Editing a minibinder against a bacterial SnoaL-like domain-containing protein

Target, a bacterial SnoaL-like domain-containing protein: MSIASTQEYNAVIDVLHKYLEGSNGNVELLKEAFHDNAIINGRPIQALYDAVVRKGQINSTSRVDYLDIVGNVASARTVIENWHGYNFVEYQHLVKDKNGWKITSKTYTEIKLD

Starting minibinder: SDNDPNSALGKAIAQVLEENKDAPPETQAIYKKIAKQAFKLKRLYKKTGSKAEVNKAIDKFIKENAKEMTPTSEFLFLYLANVRIAEEEAQ

This is the structural model for those sequences.
Amino acid sequence: MSIASTQEYNAVIDVLHKYLEGSNGNVELLKEAFHDNAIINGRPIQALYDAVVRKGQINSTSRVDYLDIVGNVASARTVIENWHGYNFVEYQHLVKDKNGWKITSKTYTEIKLD
Amino acid sequence: SDNDPNSALGKAIAQVLEENKDAPPETQAIYKKIAKQAFKLKRLYKKTGSKAEVNKAIDKFIKENAKEMTPTSEFLFLYLANVRIAEEEAQ
């Protein structure tokens, strides 16, 4: 196992940014970020796509708190603020396959900001 | 009629309540309402064959319950609706 290159790091960051921006109302970007069989808190991804389409365009604030890459797997922690008035801490798990990096699992909980 | 604990609805309600037994009563109440509504959507789809009618009913339910709904309860509702509709499509 070796340390991820800057190029590899940026490839994973790009996927996370597709997710964060896609969650603001661009379901096609969201689908680019997620694996077809992705899950959210143990449930299939489709309900997130349905929710994003229904709720429309917004401008949430977001960041990546950390990203850890080992070989063809990664984990990240993201924060979303003001997603339709709610804030979340989220843990993203990613794999790299022949189609690139994809989020396979997201867990999240609602938070309050200081 | 669908208060029978051995019915599909009764089992779905019991599962949702068990999964959220530590949640406040108002959270448990909206989750129970969501489980019931998903079965109403299944019946609507069986009657009409129309996903457009199901989507209208979804929108109406979310609007009518906006004060009790959160992003998490909406996600659960949409998931359960998808499950109930898929069951009807398989019949």
């Amino acid at each position: 196992m070796s340390i991820a290159s800057t190029q590899e790091y940026n490839a994973v960051i790009d996927v996370l940014h597709k997710y964060l921006e896609g969650s603001n109302g661009n379901v096609e970007l969201l689908k680019e970020a997620f694996h077809d069989n992705a899950i959210i808190n143990g449930r299939p991804i489709q309900a997130l796509y349905d929710a994003v389409v229904r709720k429309g365009q917004i401008n949430s604030t977001s960041r990546v708190d950390y990203l850890d890459i080992v070989g063809n797997v990664a984990s990240a922690r993201t924060v979303i603020e003001n997603w339709h008035g709610y804030n979340f801490v989220e843990y993203q798990h990613l794999v790299k396959d022949k189609n690139g990096w994809k989020i396979t699992s997201k867990t999240y909980t609602e938070i309050k900001l200081d | 009629s669908d208060n029978d604990p051995n019915s599909a609805l009764g089992k779905a309600i019991a599962q949702v309540l068990e999964e959220n037994k530590d949640a406040p009563p108002e959270t448990q109440a909206i989750y129970k309402k969501i489980a019931k509504q998903a079965f109403k959507l299944k019946r609507l789809y069986k009657k009409t064959g129309s996903k457009a009618e199901v989507n209208k009913a979804i929108d109406k339910f979310i609007k009518e319950n906006a004060k009790e709904m959160t992003p998490t309860s909406e996600f659960l509702f949409l998931y359960l609706a998808n499950v109930r509709i898929a069951e009807e499509e398989a019949q």

All structures and binding outcomes here are computed predictions, not measurements.

1. Is the P71K variant predicted to bind more strongly than the starting design? No, far more weakly. Binder Pro71, in helix 4, rests against target Trp83, Tyr86 and Phe88, whereas lysine leaves no reliable pose. A flexible, charged side chain probably suits this aromatic patch poorly. The start remains the working design.

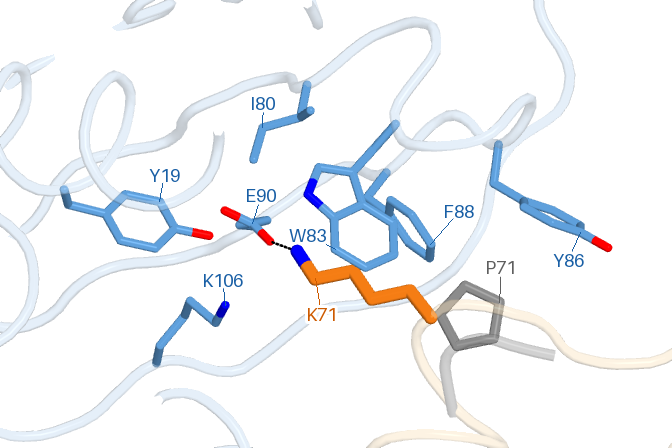
P71K near target Trp83, Tyr86 and Phe88, with the old side chain gray, the new one orange and target residues blue. The close-ups each come from a single predicted structure, whose polar contacts are dashed; a bond that most other predictions lack is treated as absent in the text.

2. Compare I62L with the working design: which is expected to bind more tightly? The variant, so Leu62 is kept. Both isoleucine and leucine at this helix 3 position only graze target Arg54, and the contacts do not explain the gain.

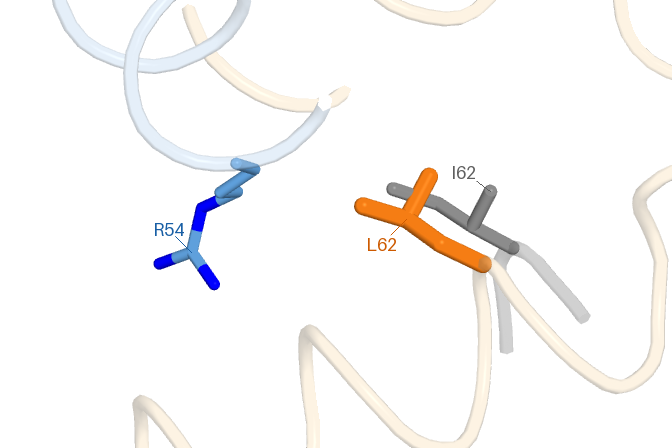
I62L beside target Arg54.

3. Which better describes I30L/T72H/L76E, a stronger or a weaker predicted binder? Stronger, and all three edits carry forward. In helix 4, His72 keeps threonine's hydrogen bond to target Tyr108 and adds packing against it. Glu76 turns leucine's packing against target Arg43 into a salt bridge. Binder residue 30, in helix 2, makes no lasting contact either way. Both new interactions plausibly help, but this design cannot separate them.

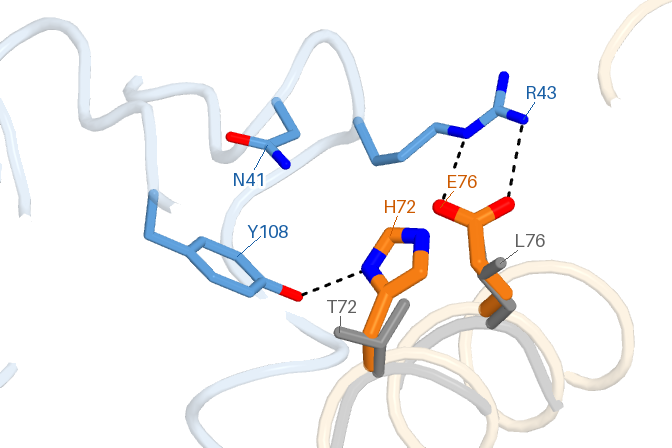
T72H/L76E with target Asn41, Arg43 and Tyr108.

4. Is N55D/D59K predicted to improve on the working design? No, it is weaker and is dropped. In helix 3, Asp55 replaces a hydrogen bond to target Arg54 with a salt bridge, but Lys59 gives up Asp59's bridge to the same arginine. The new acid apparently cannot make up for reversing the charge at 59.

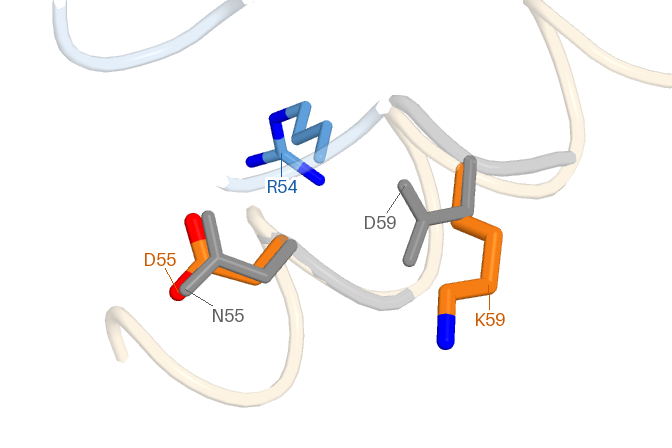
N55D/D59K around target Arg54.

5. Between E76N and the working design, which is modelled as binding more tightly? The working design. Binder Asn76 still hydrogen-bonds to target Arg43, but the salt bridge is gone. This single edit suggests that the negative charge matters, and Glu76 stays.

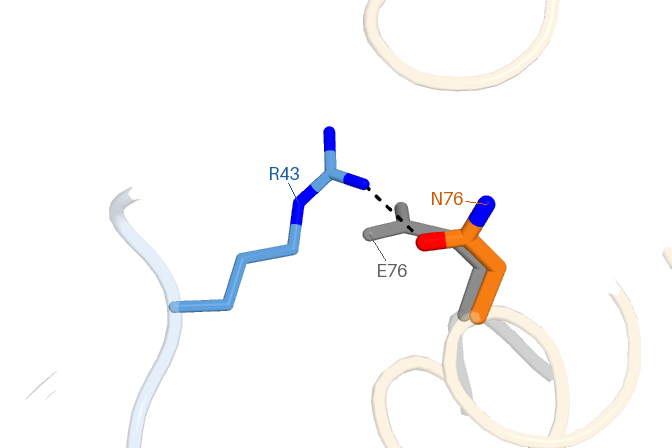
E76N beside target Arg43.

6. Is E19R/L78A a stronger or a weaker predicted binder? Far weaker, so neither edit is kept. In helix 1, Glu19's salt bridge to target Arg43 gives way to a like charge nearby. In helix 4, Leu78 covers target Ala47, Asp50, Ala51 and Arg54, while alanine reaches only Ala47. Repulsion and lost packing probably outweigh the new hydrogen bonds from binder Arg19 to the target's Asn41 backbone and from binder Gln15 to target Arg43.

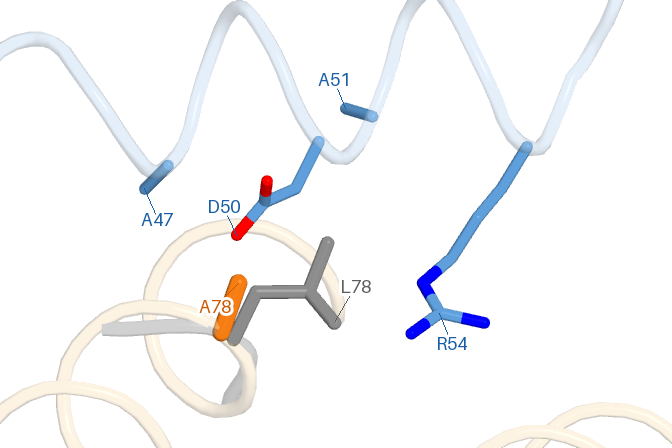
L78A with target Ala47, Asp50, Ala51 and Arg54.

7. Is N55S/R84M expected to bind more strongly than the working design? Yes, and both edits are adopted. Binder Ser55 hydrogen-bonds to target Arg54 just as asparagine does, and residue 84, in helix 4, has no persistent target contact before or after. The contacts leave the improvement unexplained.

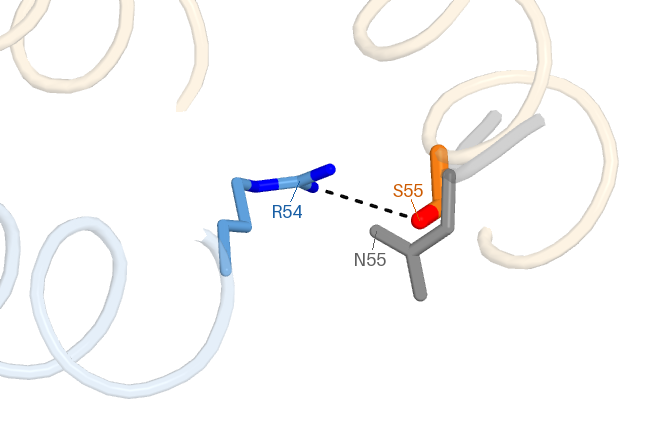
N55S beside target Arg54.

8. Compare E19D/S55E/E76G with the working design: which has the tighter predicted binding? The working design, which stands. Binder Asp19 preserves the salt bridge to target Arg43 and Glu55 forms one with target Arg54, but Gly76 loses its bridge to Arg43. That loss is a likely cause, in line with E76N, and glycine may also loosen helix 4.

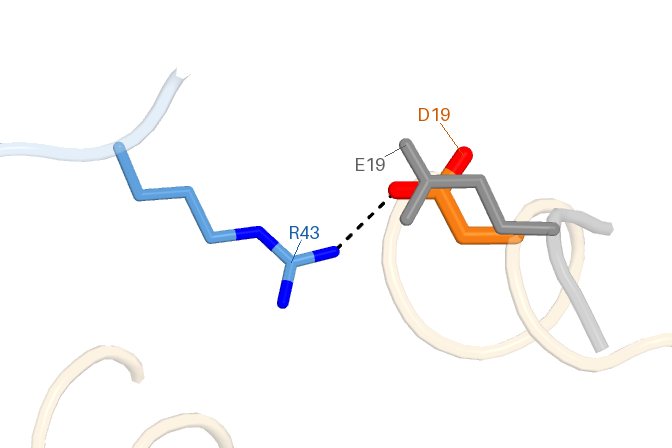
E19D beside target Arg43.

9. Does P71V make a stronger or a weaker predicted binder? A weaker one, so proline stays. Valine retains the contacts with target Trp83, Tyr86 and Phe88 and adds Tyr108, but its neighbors shift. Binder Thr70 loses its packing against target Tyr86, as does binder His72 against target Tyr108, while binder Phe75 trades target Ile40 for Ala51 and Tyr108. Proline's rigid ring may help position the start of helix 4.

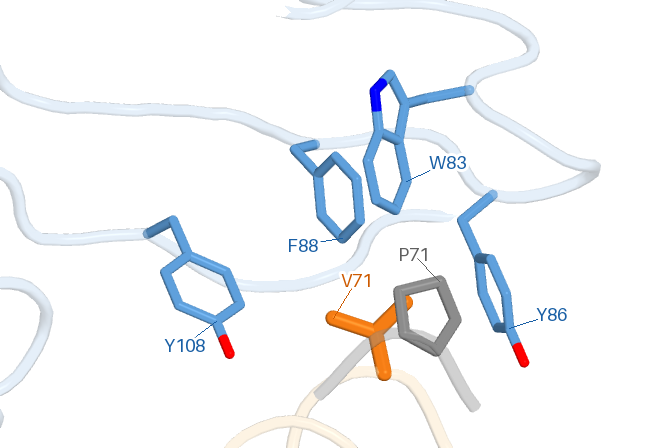
P71V among target Trp83, Tyr86, Phe88 and Tyr108.

10. Is S55D/Y79F computed to bind more strongly than the working design? No, about equally, and it is not adopted. Binder Phe79, in helix 4, lies against target Arg43 and Pro44 as tyrosine does, suggesting that the hydroxyl is dispensable. Binder Asp55 exchanges a hydrogen bond for a salt bridge to target Arg54, with no evident net benefit.

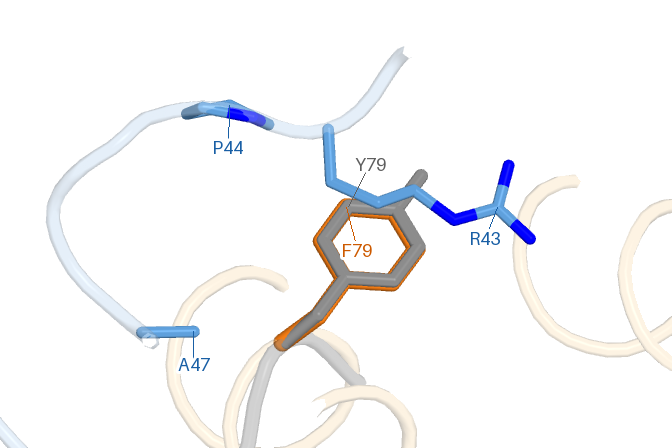
Y79F with target Arg43, Pro44 and Ala47.

11. Which is predicted to bind more tightly, H72T/A90K or the working design? Neither; they look equivalent, so nothing changes. Binder Thr72 keeps the hydrogen bond to target Tyr108 without histidine's packing, and residue 90, in helix 4, has no stable target contact in either form. The packing seems optional, which points toward Glu76 as a source of the gain in design 3.

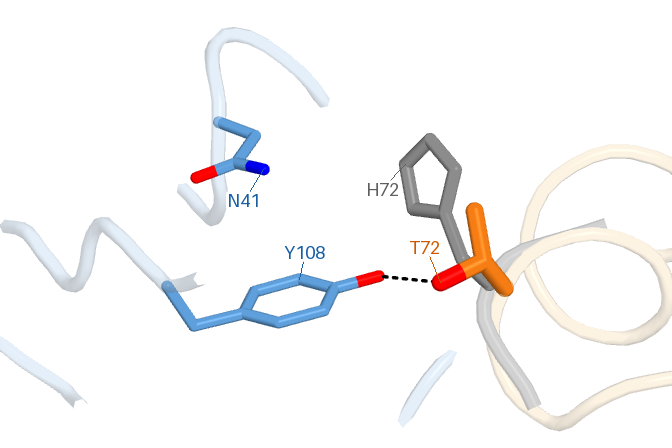
H72T with target Asn41 and Tyr108.

12. Is V16Y/D59Y better described as a stronger or a weaker predicted binder? A much weaker one, and it is discarded. Binder residue 16, in helix 1, only brushes target Arg43 in both forms. Tyr59 loses the salt bridge to target Arg54, and binder Ile58 stops packing there too, although Glu76 gains packing against target Arg43. As in design 4, removing Asp59 is the likelier culprit.

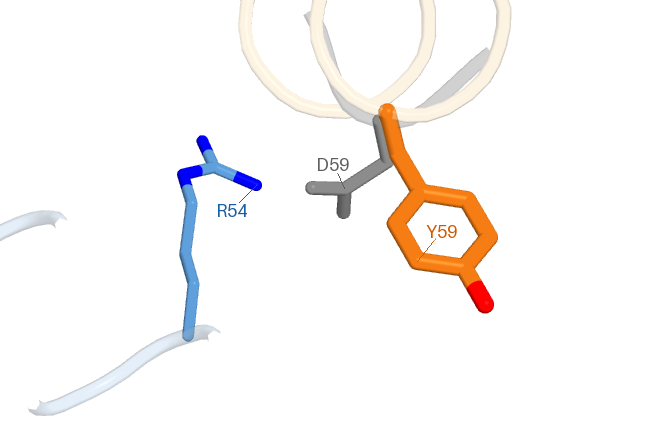
D59Y beside target Arg54.

13. Does S73M/E74W strengthen predicted binding? No, it is about level, and the working design stands. In helix 4, Trp74 replaces a salt bridge to target Lys55 with packing against target Lys55, Trp83 and His84. Binder Ser55 gains a backbone hydrogen bond with target Arg54, while binder residue 73 still makes no sustained contact. The new interactions may offset the lost bridge.

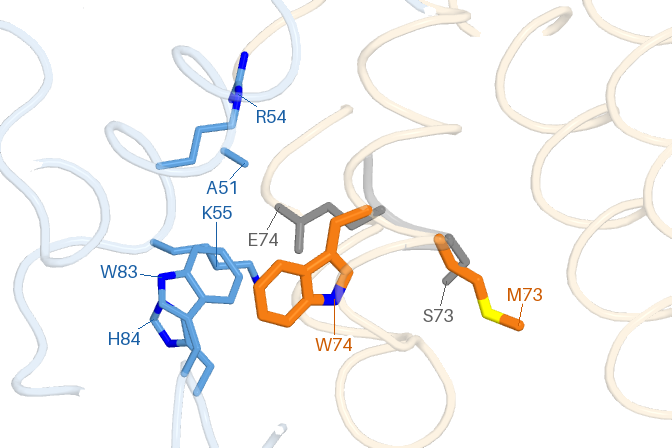
S73M/E74W with target Lys55, Trp83 and His84.

14. Compare S55V/D59M/E74Y with the working design: which is expected to bind more tightly? The working design by a wide margin, so it stays. The variant has no dependable pose from which to read contacts. Its edits remove the binder's serine and aspartate partners for target Arg54 and its glutamate partner for target Lys55, probably too much polar pairing to lose at once.

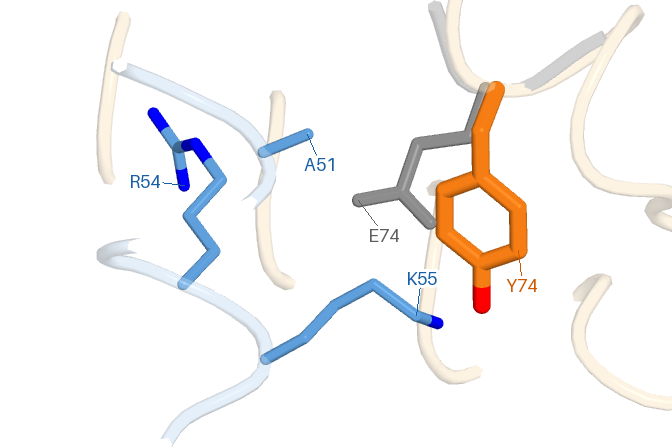
E74Y laid onto the working design's pose, near target Ala51, Arg54 and Lys55.

15. Is I58F/P71K/L78M modelled as a stronger binder or a weaker one? Far weaker, and it is set aside. Binder Phe58 still meets target Arg54, and Met78 keeps leucine's contacts except target Ala51. Lys71 this time lies against target Trp83, Tyr86 and Phe88. Given design 1, lysine is the chief suspect, since touching a patch need not mean suiting it, but the other edits may contribute.

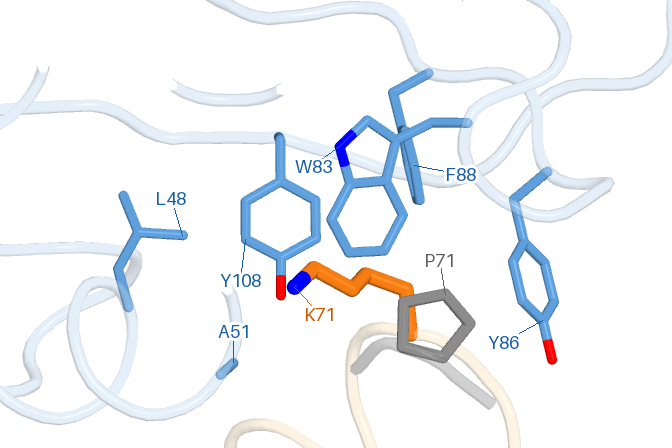
P71K with target Trp83, Tyr86, Phe88 and Tyr108.

16. Is M69K/H72N/Y79L predicted to outdo the working design? No, it is far weaker and is not kept. The variant cannot be placed on the target with confidence. Before the edits, binder Met69, in a loop, makes a backbone hydrogen bond with target Tyr86, His72 engages target Tyr108, and Tyr79 covers target Arg43 and Pro44. Losing the ring at 79 may matter, but no edit can be singled out.

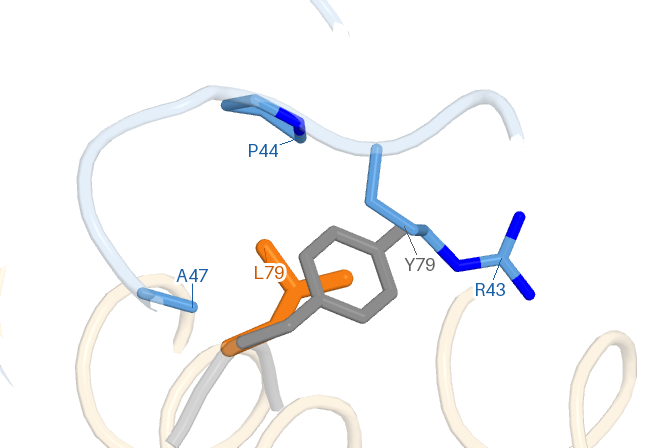
Y79L with target Arg43, Pro44 and Ala47.

17. Which has the tighter computed binding, R43K/S55D/E74T or the working design? Neither; they are about equal, and the edits are left out. The binder's own residue 43, in helix 2, has no regular target contact either way. Binder Asp55 gains a salt bridge to target Arg54 while Thr74 loses the one to target Lys55. These changes may cancel, or each may matter little.

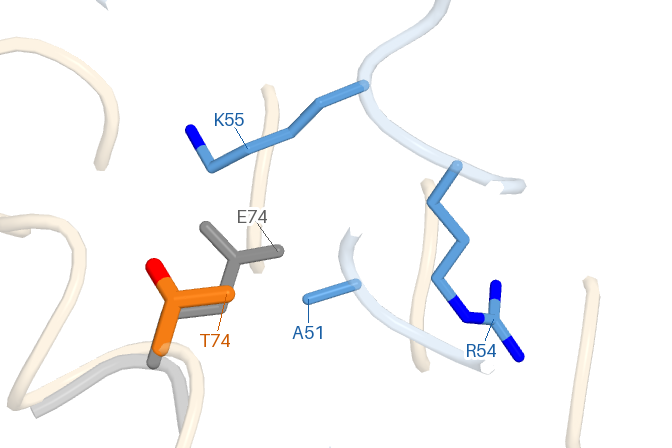
E74T with target Ala51, Arg54 and Lys55.

The best overall is design 7, which carries I30L/N55S/I62L/T72H/L76E/R84M and is predicted to bind far better than the start, with a confidently modelled interface: SDNDPNSALGKAIAQVLEENKDAPPETQALYKKIAKQAFKLKRLYKKTGSKAEVSKAIDKFLKENAKEMTPHSEFEFLYLANVMIAEEEAQ

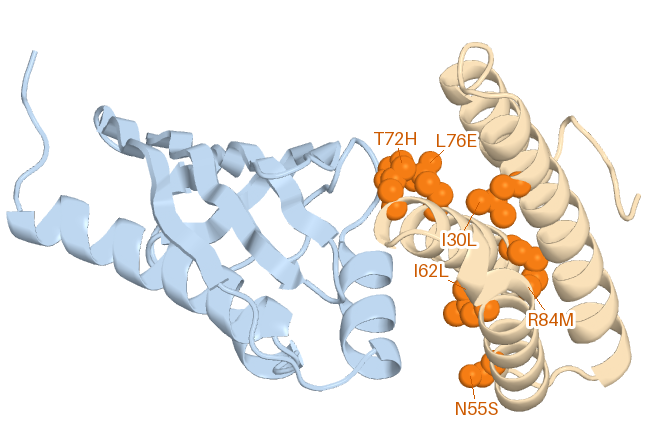
The final complex, with the target pale blue, the binder pale orange and side chains that differ from the start as orange spheres.

The predictions favor acidic side chains facing the target's arginines: binder Glu19 and Glu76 at Arg43, and Asp59 at Arg54. They also favor proline at binder position 71, against target Trp83, Tyr86 and Phe88. Along helix 4, the favored design packs bulky Phe75, Leu78 and an aromatic residue at 79 against the target between Ile40 and Arg54, while binder Asn82 hydrogen-bonds to target Asp50. Phe75 and Asn82 are never edited, and the evidence for positions 19, 59, 78 and 79 comes only from combined edits.

Other binder positions look more tolerant, with similar predicted binding in designs carrying serine or aspartate at 55, histidine or threonine at 72, and glutamate, tryptophan or threonine at 74. The predictions argue against lysine or valine at 71, positive charge at 19 or 59, removing the acid at 59 or 76, and trimming Leu78 to alanine.